Side-chain swaps in a minibinder against a YopX domain protein

The target is a YopX protein domain-containing protein from Streptomycetaceae.

Target sequence, possibly a single domain of the protein: MRQRLLGGGMWDGPFYRVKREDYEICFLPREGEDLEEVCNVDMWLTFPDGNRWSGTIFTLDEVQRLMDRWKDTGECLDGTYFYCWDELIVRHAGISSMVRVIDDLVVTGDYECALRPIGPEKDLED

Starting minibinder, 78 residues: MKKKLTHEQRIAEARDRFMELMEKFVRSGGKIDEEYKKDYREMKSLAREIKSLAEEYGDEIAARIAEKFEAFLEKNEP

Folding the sequences together gives this model.
Amino acid sequence: MRQRLLGGGMWDGPFYRVKREDYEICFLPREGEDLEEVCNVDMWLTFPDGNRWSGTIFTLDEVQRLMDRWKDTGECLDGTYFYCWDELIVRHAGISSMVRVIDDLVVTGDYECALRPIGPEKDLED
Amino acid sequence: MKKKLTHEQRIAEARDRFMELMEKFVRSGGKIDEEYKKDYREMKSLAREIKSLAEEYGDEIAARIAEKFEAFLEKNEP
């Protein structure tokens, strides 16, 4: 059993959760993935009031790899472009690097632009 | 009338709902009870939708999400 990263987070089933004083960052890596080599991961940012923000984080190298592969498969005009609806592109692989990015987005408030809000309920239905 | 969602928006919403149900299962301590069996059916439907959209649109990112979700379902089949 591998030890948890120092100062990082804790496993909660398939989720890797990183707690902060005023929010939590939750990642869903692939099973068995080396957390320091993660380059494409779904995540949540959750605040104490229960408000939650969703996104997918890609490294720049992973975006390039995908676009290069798309030259062969034809996606996105043969890899001519990559666009994200709720995706964030970062330079460095690894959960610890990604956590630093999310921490900064919380400090600046820019998580509201970079991530997509999700809620437990929309409007009540009759 | 209604909103028309792109395939990316549909995938993102399905992903988020699936992950919500995953979290509920984990918080229950992995309990396979009648409520989980109901949630499992919904999760299967969500993963199937993501996979279908991924195939229809050639969306490799979505296909990877579907594979991750299918692996979860296989490990936690009621």

Every structure and every shift in binding described here comes from computation, not from experiment.

Round 1 makes the swap A71→E in helix 3 of the starting design, and predicted affinity is essentially unchanged. A71 has no stable contact with the target. The glutamate forms a salt bridge with target R30, but binder R64 loses its contact with that same arginine, so gain and loss may cancel. The starting design remains the parent, the best design so far, on which new swaps are made.

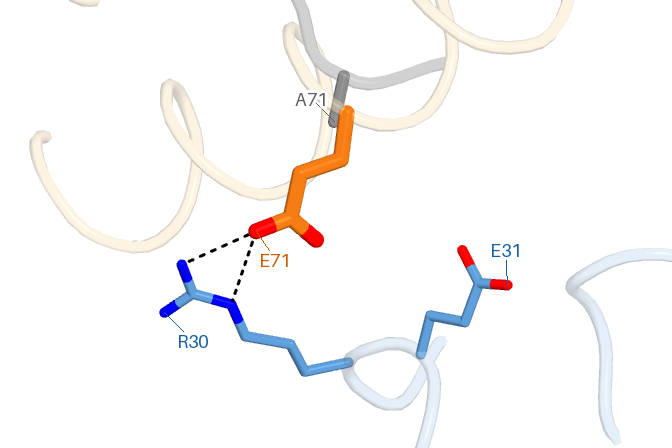
A71→E near target R30 and E31, with the old side chain gray, the new one orange and target residues blue. Throughout, dashed lines are the polar contacts of just the one model drawn; the description keeps to bonds found in a majority of the models.

Round 2 tries A12→K + E23→L + I65→V and comes out far behind in the prediction. In helix 1, E23 lies against target F15 and W44 and pairs with target R17 and R52. Leucine keeps only the F15 contact. Binder K12 and R27 gain salt bridges to target D86 and E121 respectively, while position 65 still only grazes target D42. Taking the acid away from two arginines is a plausible cost, though the three swaps cannot be separated.

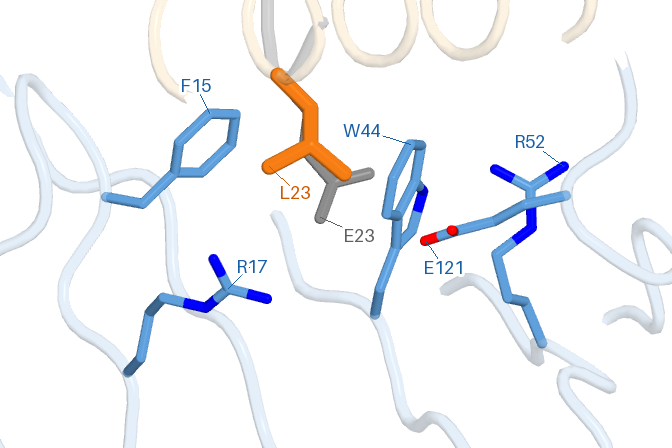
E23→L among target F15, R17, W44, R52 and E121.

With E23→V + I61→M in round 3, predicted affinity falls sharply. The variant cannot be placed reliably on the target, so only the parent's contacts offer clues. Valine again removes the charge at binder position 23. In helix 3, I61 nestles among target F58, L66, W70 and F82, a hydrophobic cluster that may suit a compact, branched side chain better than a flexible methionine.

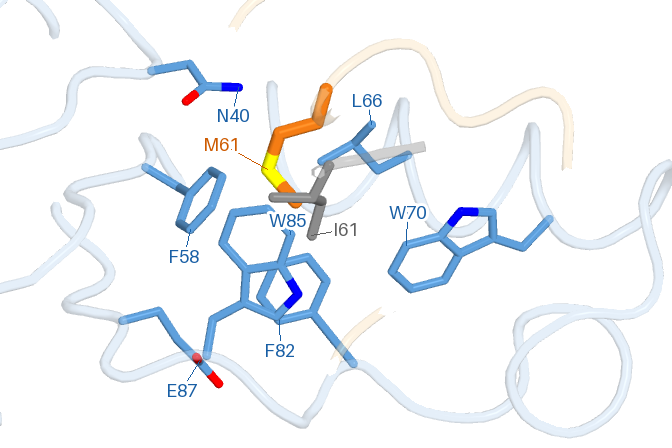
I61→M with target F58, L66, W70, F82 and W85 around it.

Round 4, M22→W + E60→Y, ranks far lower than the parent. Its binding geometry is uncertain. In the parent, helix 1 residue M22 rests on target P14, F15 and L28, and helix 3 residue E60 touches target L66 while pairing with R69. The bulky rings may not fit, and tyrosine cannot replace that salt bridge.

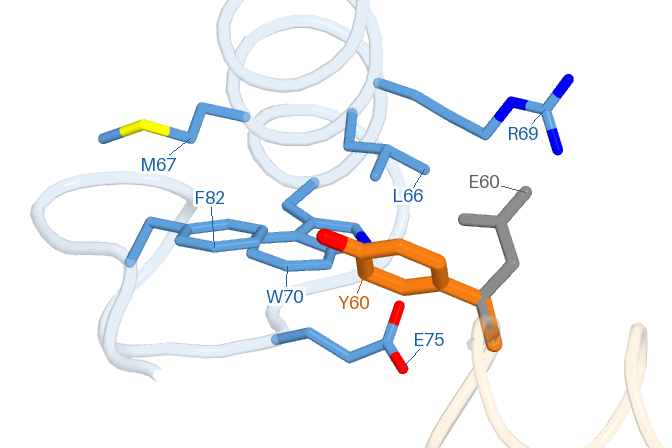
E60→Y overlaid on the parent's pose, near target L66, R69, W70 and E75.

In round 5, D16→I + I65→A is predicted to bind much more weakly, and no dependable complex emerges. The parent's D16, in helix 1, hydrogen-bonds to target S54, pairs with R116 and touches I118. Isoleucine can make neither polar interaction. Binder I65 hardly meets the target, but shrinking it could disturb the binder's own packing.

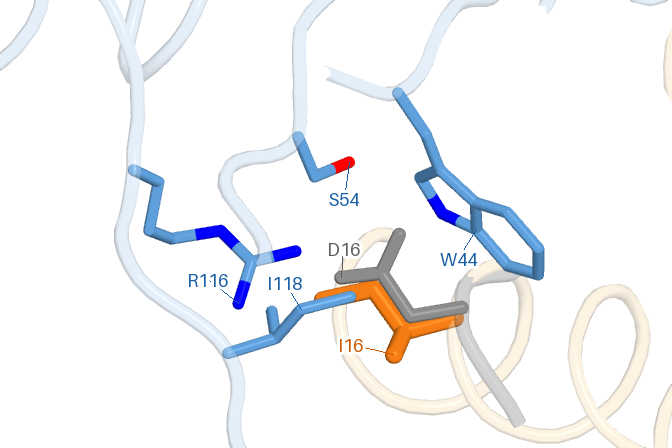
D16→I laid onto the parent's pose, beside target W44, S54, R116 and I118.

Round 6 brings R15→V + E20→N, both in helix 1, and the variant ranks far lower, with no trustworthy placement. Binder R15 forms salt bridges with target D42 and D86 and hydrogen bonds with S54 and T56, whereas binder E20 only brushes target W44. Valine has neither the reach nor the charge for that network, making it the likelier cause.

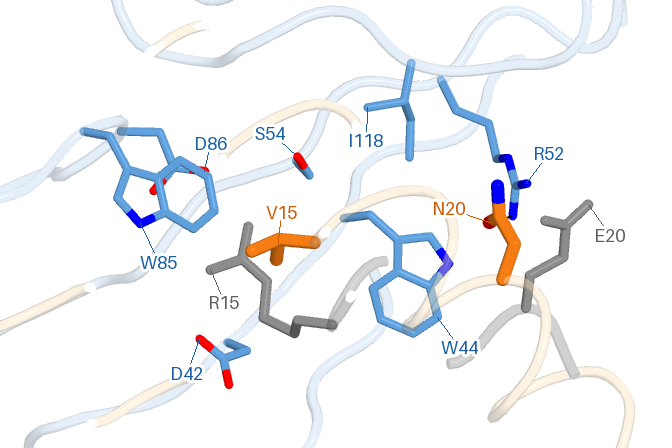
R15→V + E20→N with target D42, W44, S54, W85 and D86.

E13→K + F72→D, in round 7, sends predicted affinity steeply down and leaves the binding mode unresolved. Binder E13 has no lasting target contact, while F72 in helix 3 leans on target P14. Aromatic rings sit well against proline, and aspartate is probably a poor substitute, although the charge reversal at position 13 may also matter.

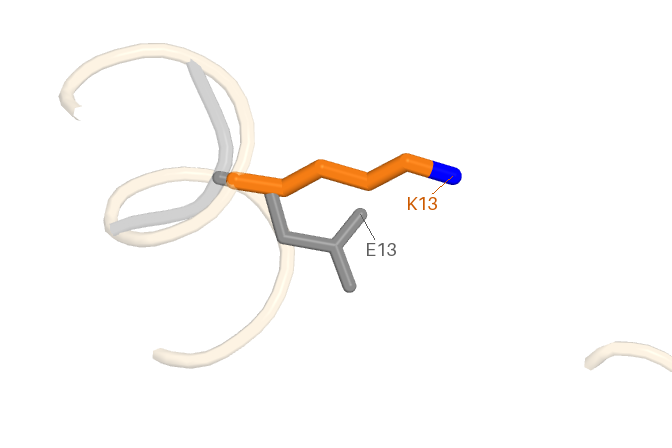
E13→K, with no target residue near enough to be drawn.

Round 8 pairs E8→D + R15→W and lands far behind in the prediction, without a credible docked structure. In the parent, E8 of helix 1 touches and hydrogen-bonds to target Y83, which a shorter aspartate might not reach. Tryptophan at position 15 would offer a large neutral ring where target D42 and D86 had a positive partner.

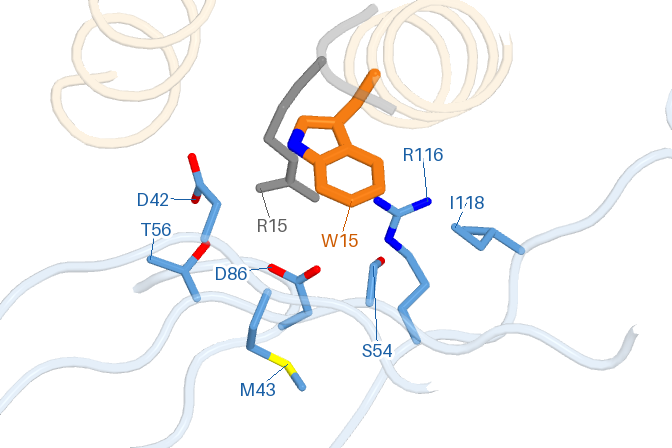
R15→W near target D42, S54, T56, D86 and R116.

Round 9 tries M22→Q + G58→N, and predicted affinity rises. Binder Q22 keeps methionine's contact with target F15 but gives up P14 and L28. In a binder loop, G58 only skims target E75, whereas asparagine hydrogen-bonds to the backbone of target T73. That new bond is an appealing explanation, but neither swap is tested alone. Both pass into the new parent.

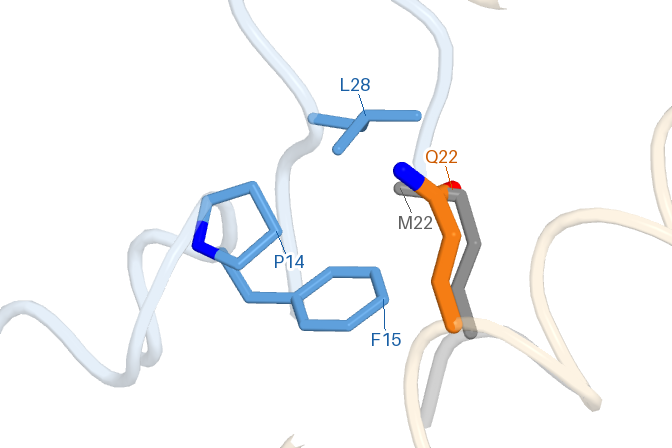
M22→Q beside target P14, F15 and L28.

In round 10, D16→E + M19→Q + K75→N ranks far below this parent, and its position on the target is unclear. Binder D16 hydrogen-bonds to target W44 and S54 and pairs with R116, a geometry that a longer acid may upset. Glutamine puts a polar group where M19 of helix 1 covers target L28 and W44, and asparagine removes the charge that K75 of helix 3 offers target E31. Any of these could contribute.

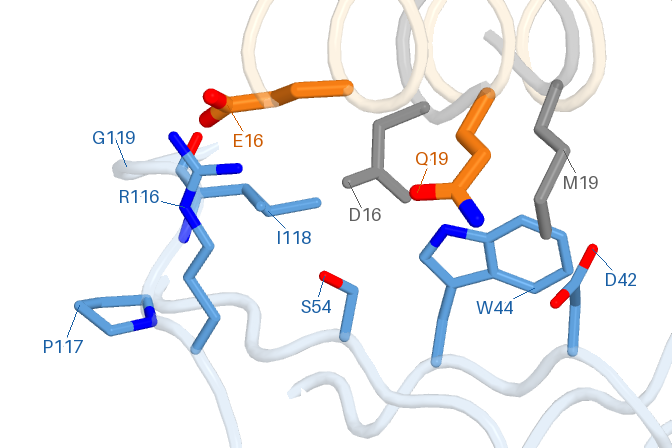
D16→E + M19→Q with target D42, W44, S54, R116 and I118.

Round 11, M19→A + E23→L, is predicted to bind far more weakly and yields no reliable arrangement. Both original side chains touch target W44. Alanine would leave much of that ring and target L28 uncovered, while leucine cannot pair with target R17 and R52, so hydrophobic and charged contacts probably suffer together.

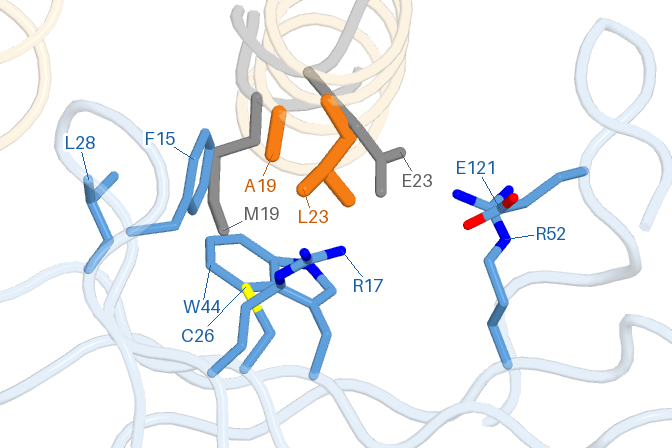
M19→A + E23→L among target F15, R17, L28, W44 and R52.

The single swap E60→W in round 12 comes out behind in the prediction. In this parent, E60 forms salt bridges with target R65 and R69, hydrogen-bonds to W70 and lies along L66 and R69. Tryptophan retains only the L66 contact, and the bond from binder N58 to target T73 also disappears. Although a close approach between binder D59 and target E75, both acids, is relieved, hydrophobic bulk seems a poor trade for the polar interactions.

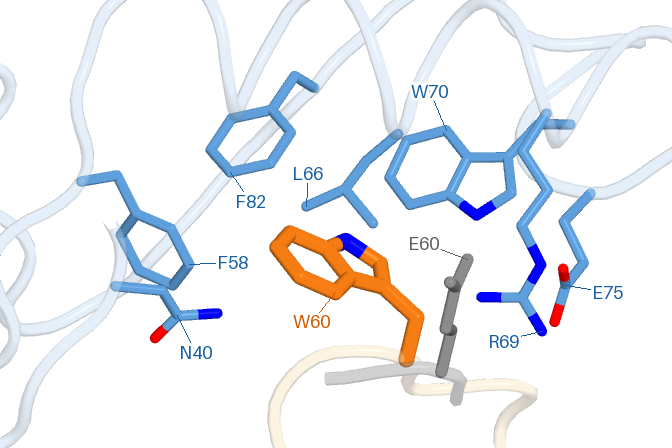
E60→W near target L66, R69, W70 and E75.

Predicted affinity falls a long way with N58→H + I65→N in round 13, and the complex is too uncertain to read. Histidine may fail to reproduce the bond from binder N58 to the target T73 backbone. Binder I65 has only a glancing contact with target D42, so any harm from a polar residue there might come through helix 3 itself, since asparagine is a weak helix former.

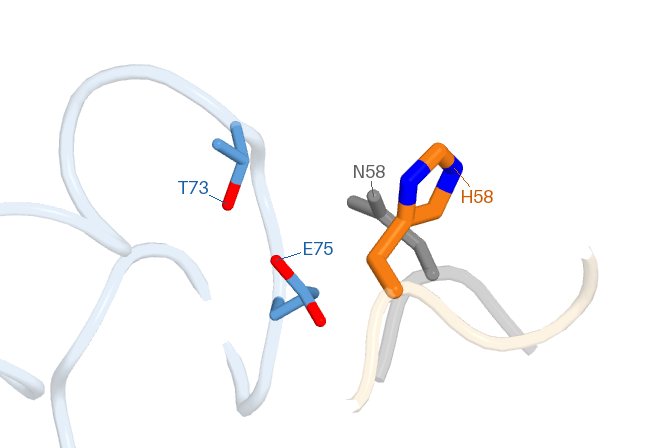
N58→H beside target T73 and E75.

Round 14 makes R15→H + E20→I, which ranks much lower. Binder H15 still touches target D42 and hydrogen-bonds to it, but the salt bridges to target D42 and D86 are gone, as are the bonds to S54 and T56. Binder position 20 contacts target W44 both before and after. The visible losses thus point to position 15, where a short, mostly neutral histidine appears unable to serve both acids.

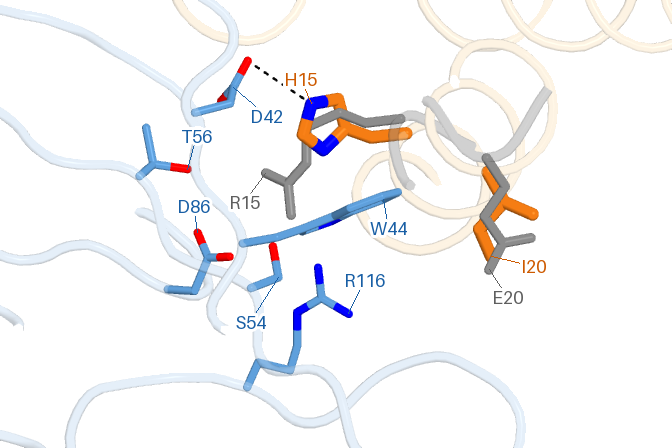
R15→H + E20→I with target D42, W44, S54, T56 and D86.

Round 15 changes one loop residue, D59→K, and the design is predicted to bind more tightly. The aspartate sits close to target E75, negative against negative. Lysine turns that likely repulsion into a salt bridge, which apparently outweighs some lost packing between binder R15 and target D42. Because the swap is made alone, the gain can be assigned to it, and K59 joins the parent.

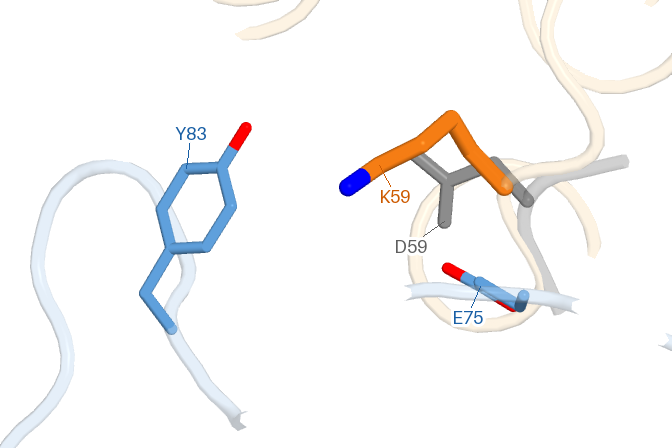
D59→K next to target E75 and Y83.

With K3→R + V26→I, round 16 drops far behind in the prediction and gives no convincing pose. Binder K3, in a loop, scarcely reaches target D123 and L124, while V26 in helix 1 sits against target D12 and F15. Isoleucine's extra carbon might crowd that spot, but the contacts do not really explain so large a loss from two conservative swaps.

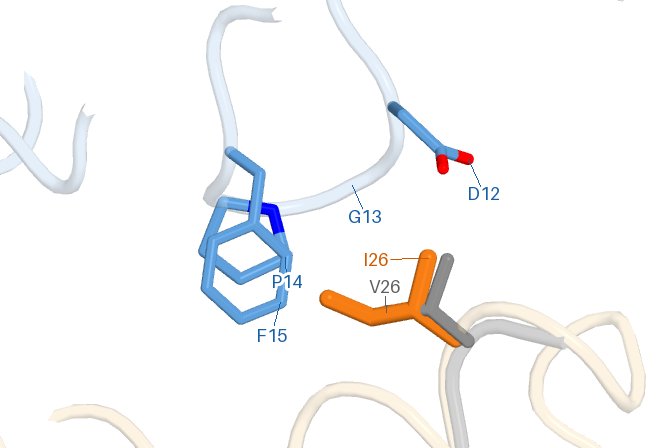
V26→I superimposed on the parent's pose, by target D12, G13, P14 and F15.

Round 17 combines R15→K + Q22→M + R64→Q and comes out ahead in the prediction. Binder K15 preserves the salt bridges to target D42 and D86 and the bond to T56, adds packing against D42 and W85, and no longer sits close to the positive target R116. The restored M22 regains target P14 and L28. In helix 3, Q64 hydrogen-bonds to target N40, which arginine only touched, and removes a positive charge near target R30. Binder K59 also gains a hydrogen bond to target Y83. Less repulsion and better packing may both help, and all three swaps enter the parent with their shares unknown.

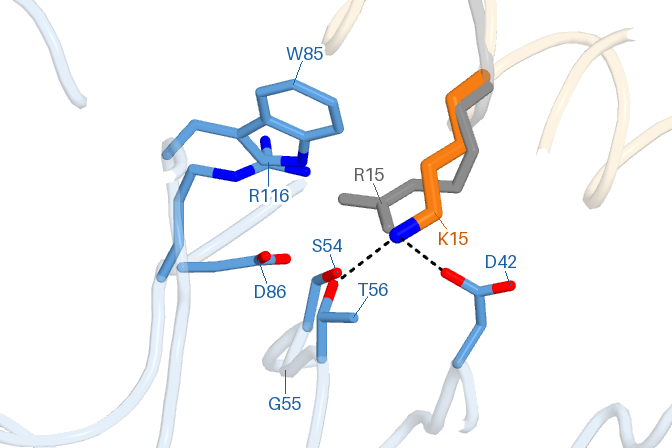
R15→K among target D42, T56, W85, D86 and R116.

In round 18, F72→W ranks about level with the parent. Either ring rests on target P14, and the larger one finds no additional partner, while binder E8 loses a contact with target W85. The extra size seems to add little, and the parent keeps F72.

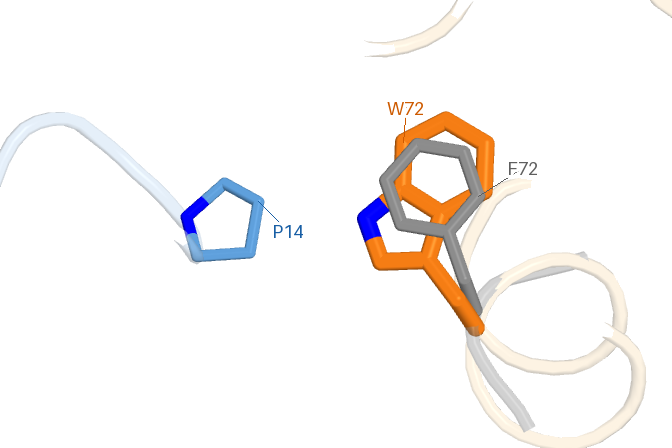
F72→W against target P14.

The best design overall is the one from round 17, which ranks far higher than the start and has a confidently predicted interface. It carries R15→K + G58→N + D59→K + R64→Q, with position 22 back at its original methionine.

Final sequence: MKKKLTHEQRIAEAKDRFMELMEKFVRSGGKIDEEYKKDYREMKSLAREIKSLAEEYNKEIAAQIAEKFEAFLEKNEP

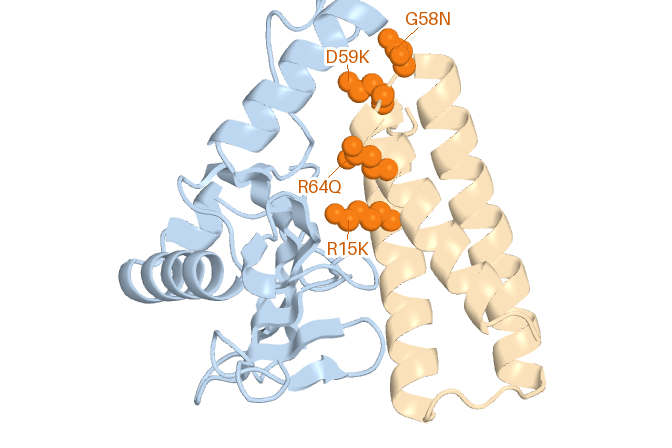
The whole final complex, with the target pale blue, the binder pale orange and side chains that differ from the start as orange spheres.

The predictions favor a binder whose helix 1 combines matched charges with hydrophobic cover. Position 15 does best with a long, positive side chain between target D42 and D86, and the best design uses lysine. Binder D16 answers target R116, and binder E23 answers target R17 and R52. Alongside them, binder M19, M22 and V26 cover the surface formed by target P14, F15, L28 and W44. These preferences are inferred from contacts and combined swaps, so the weight of each is uncertain.

In the loop and helix 3, the predictions favor a positive residue at 59 facing target E75 and glutamate over tryptophan at 60 near target R69, each supported by a single swap. The best design also places amides at 58 and 64 for hydrogen bonds to target T73 and N40, and isoleucine at 61 against the target's aromatic cluster. At 72, either phenylalanine or tryptophan serves on target P14.

The predictions argue against replacing salt-bridging residues with hydrophobic ones, shrinking or polarizing the hydrophobic contacts of helix 1 around target W44, and leaving an acid beside target E75 at position 59. An extra salt bridge or a larger ring does not by itself raise predicted affinity. The favored designs keep the central charge pairs and ease the repulsions around them.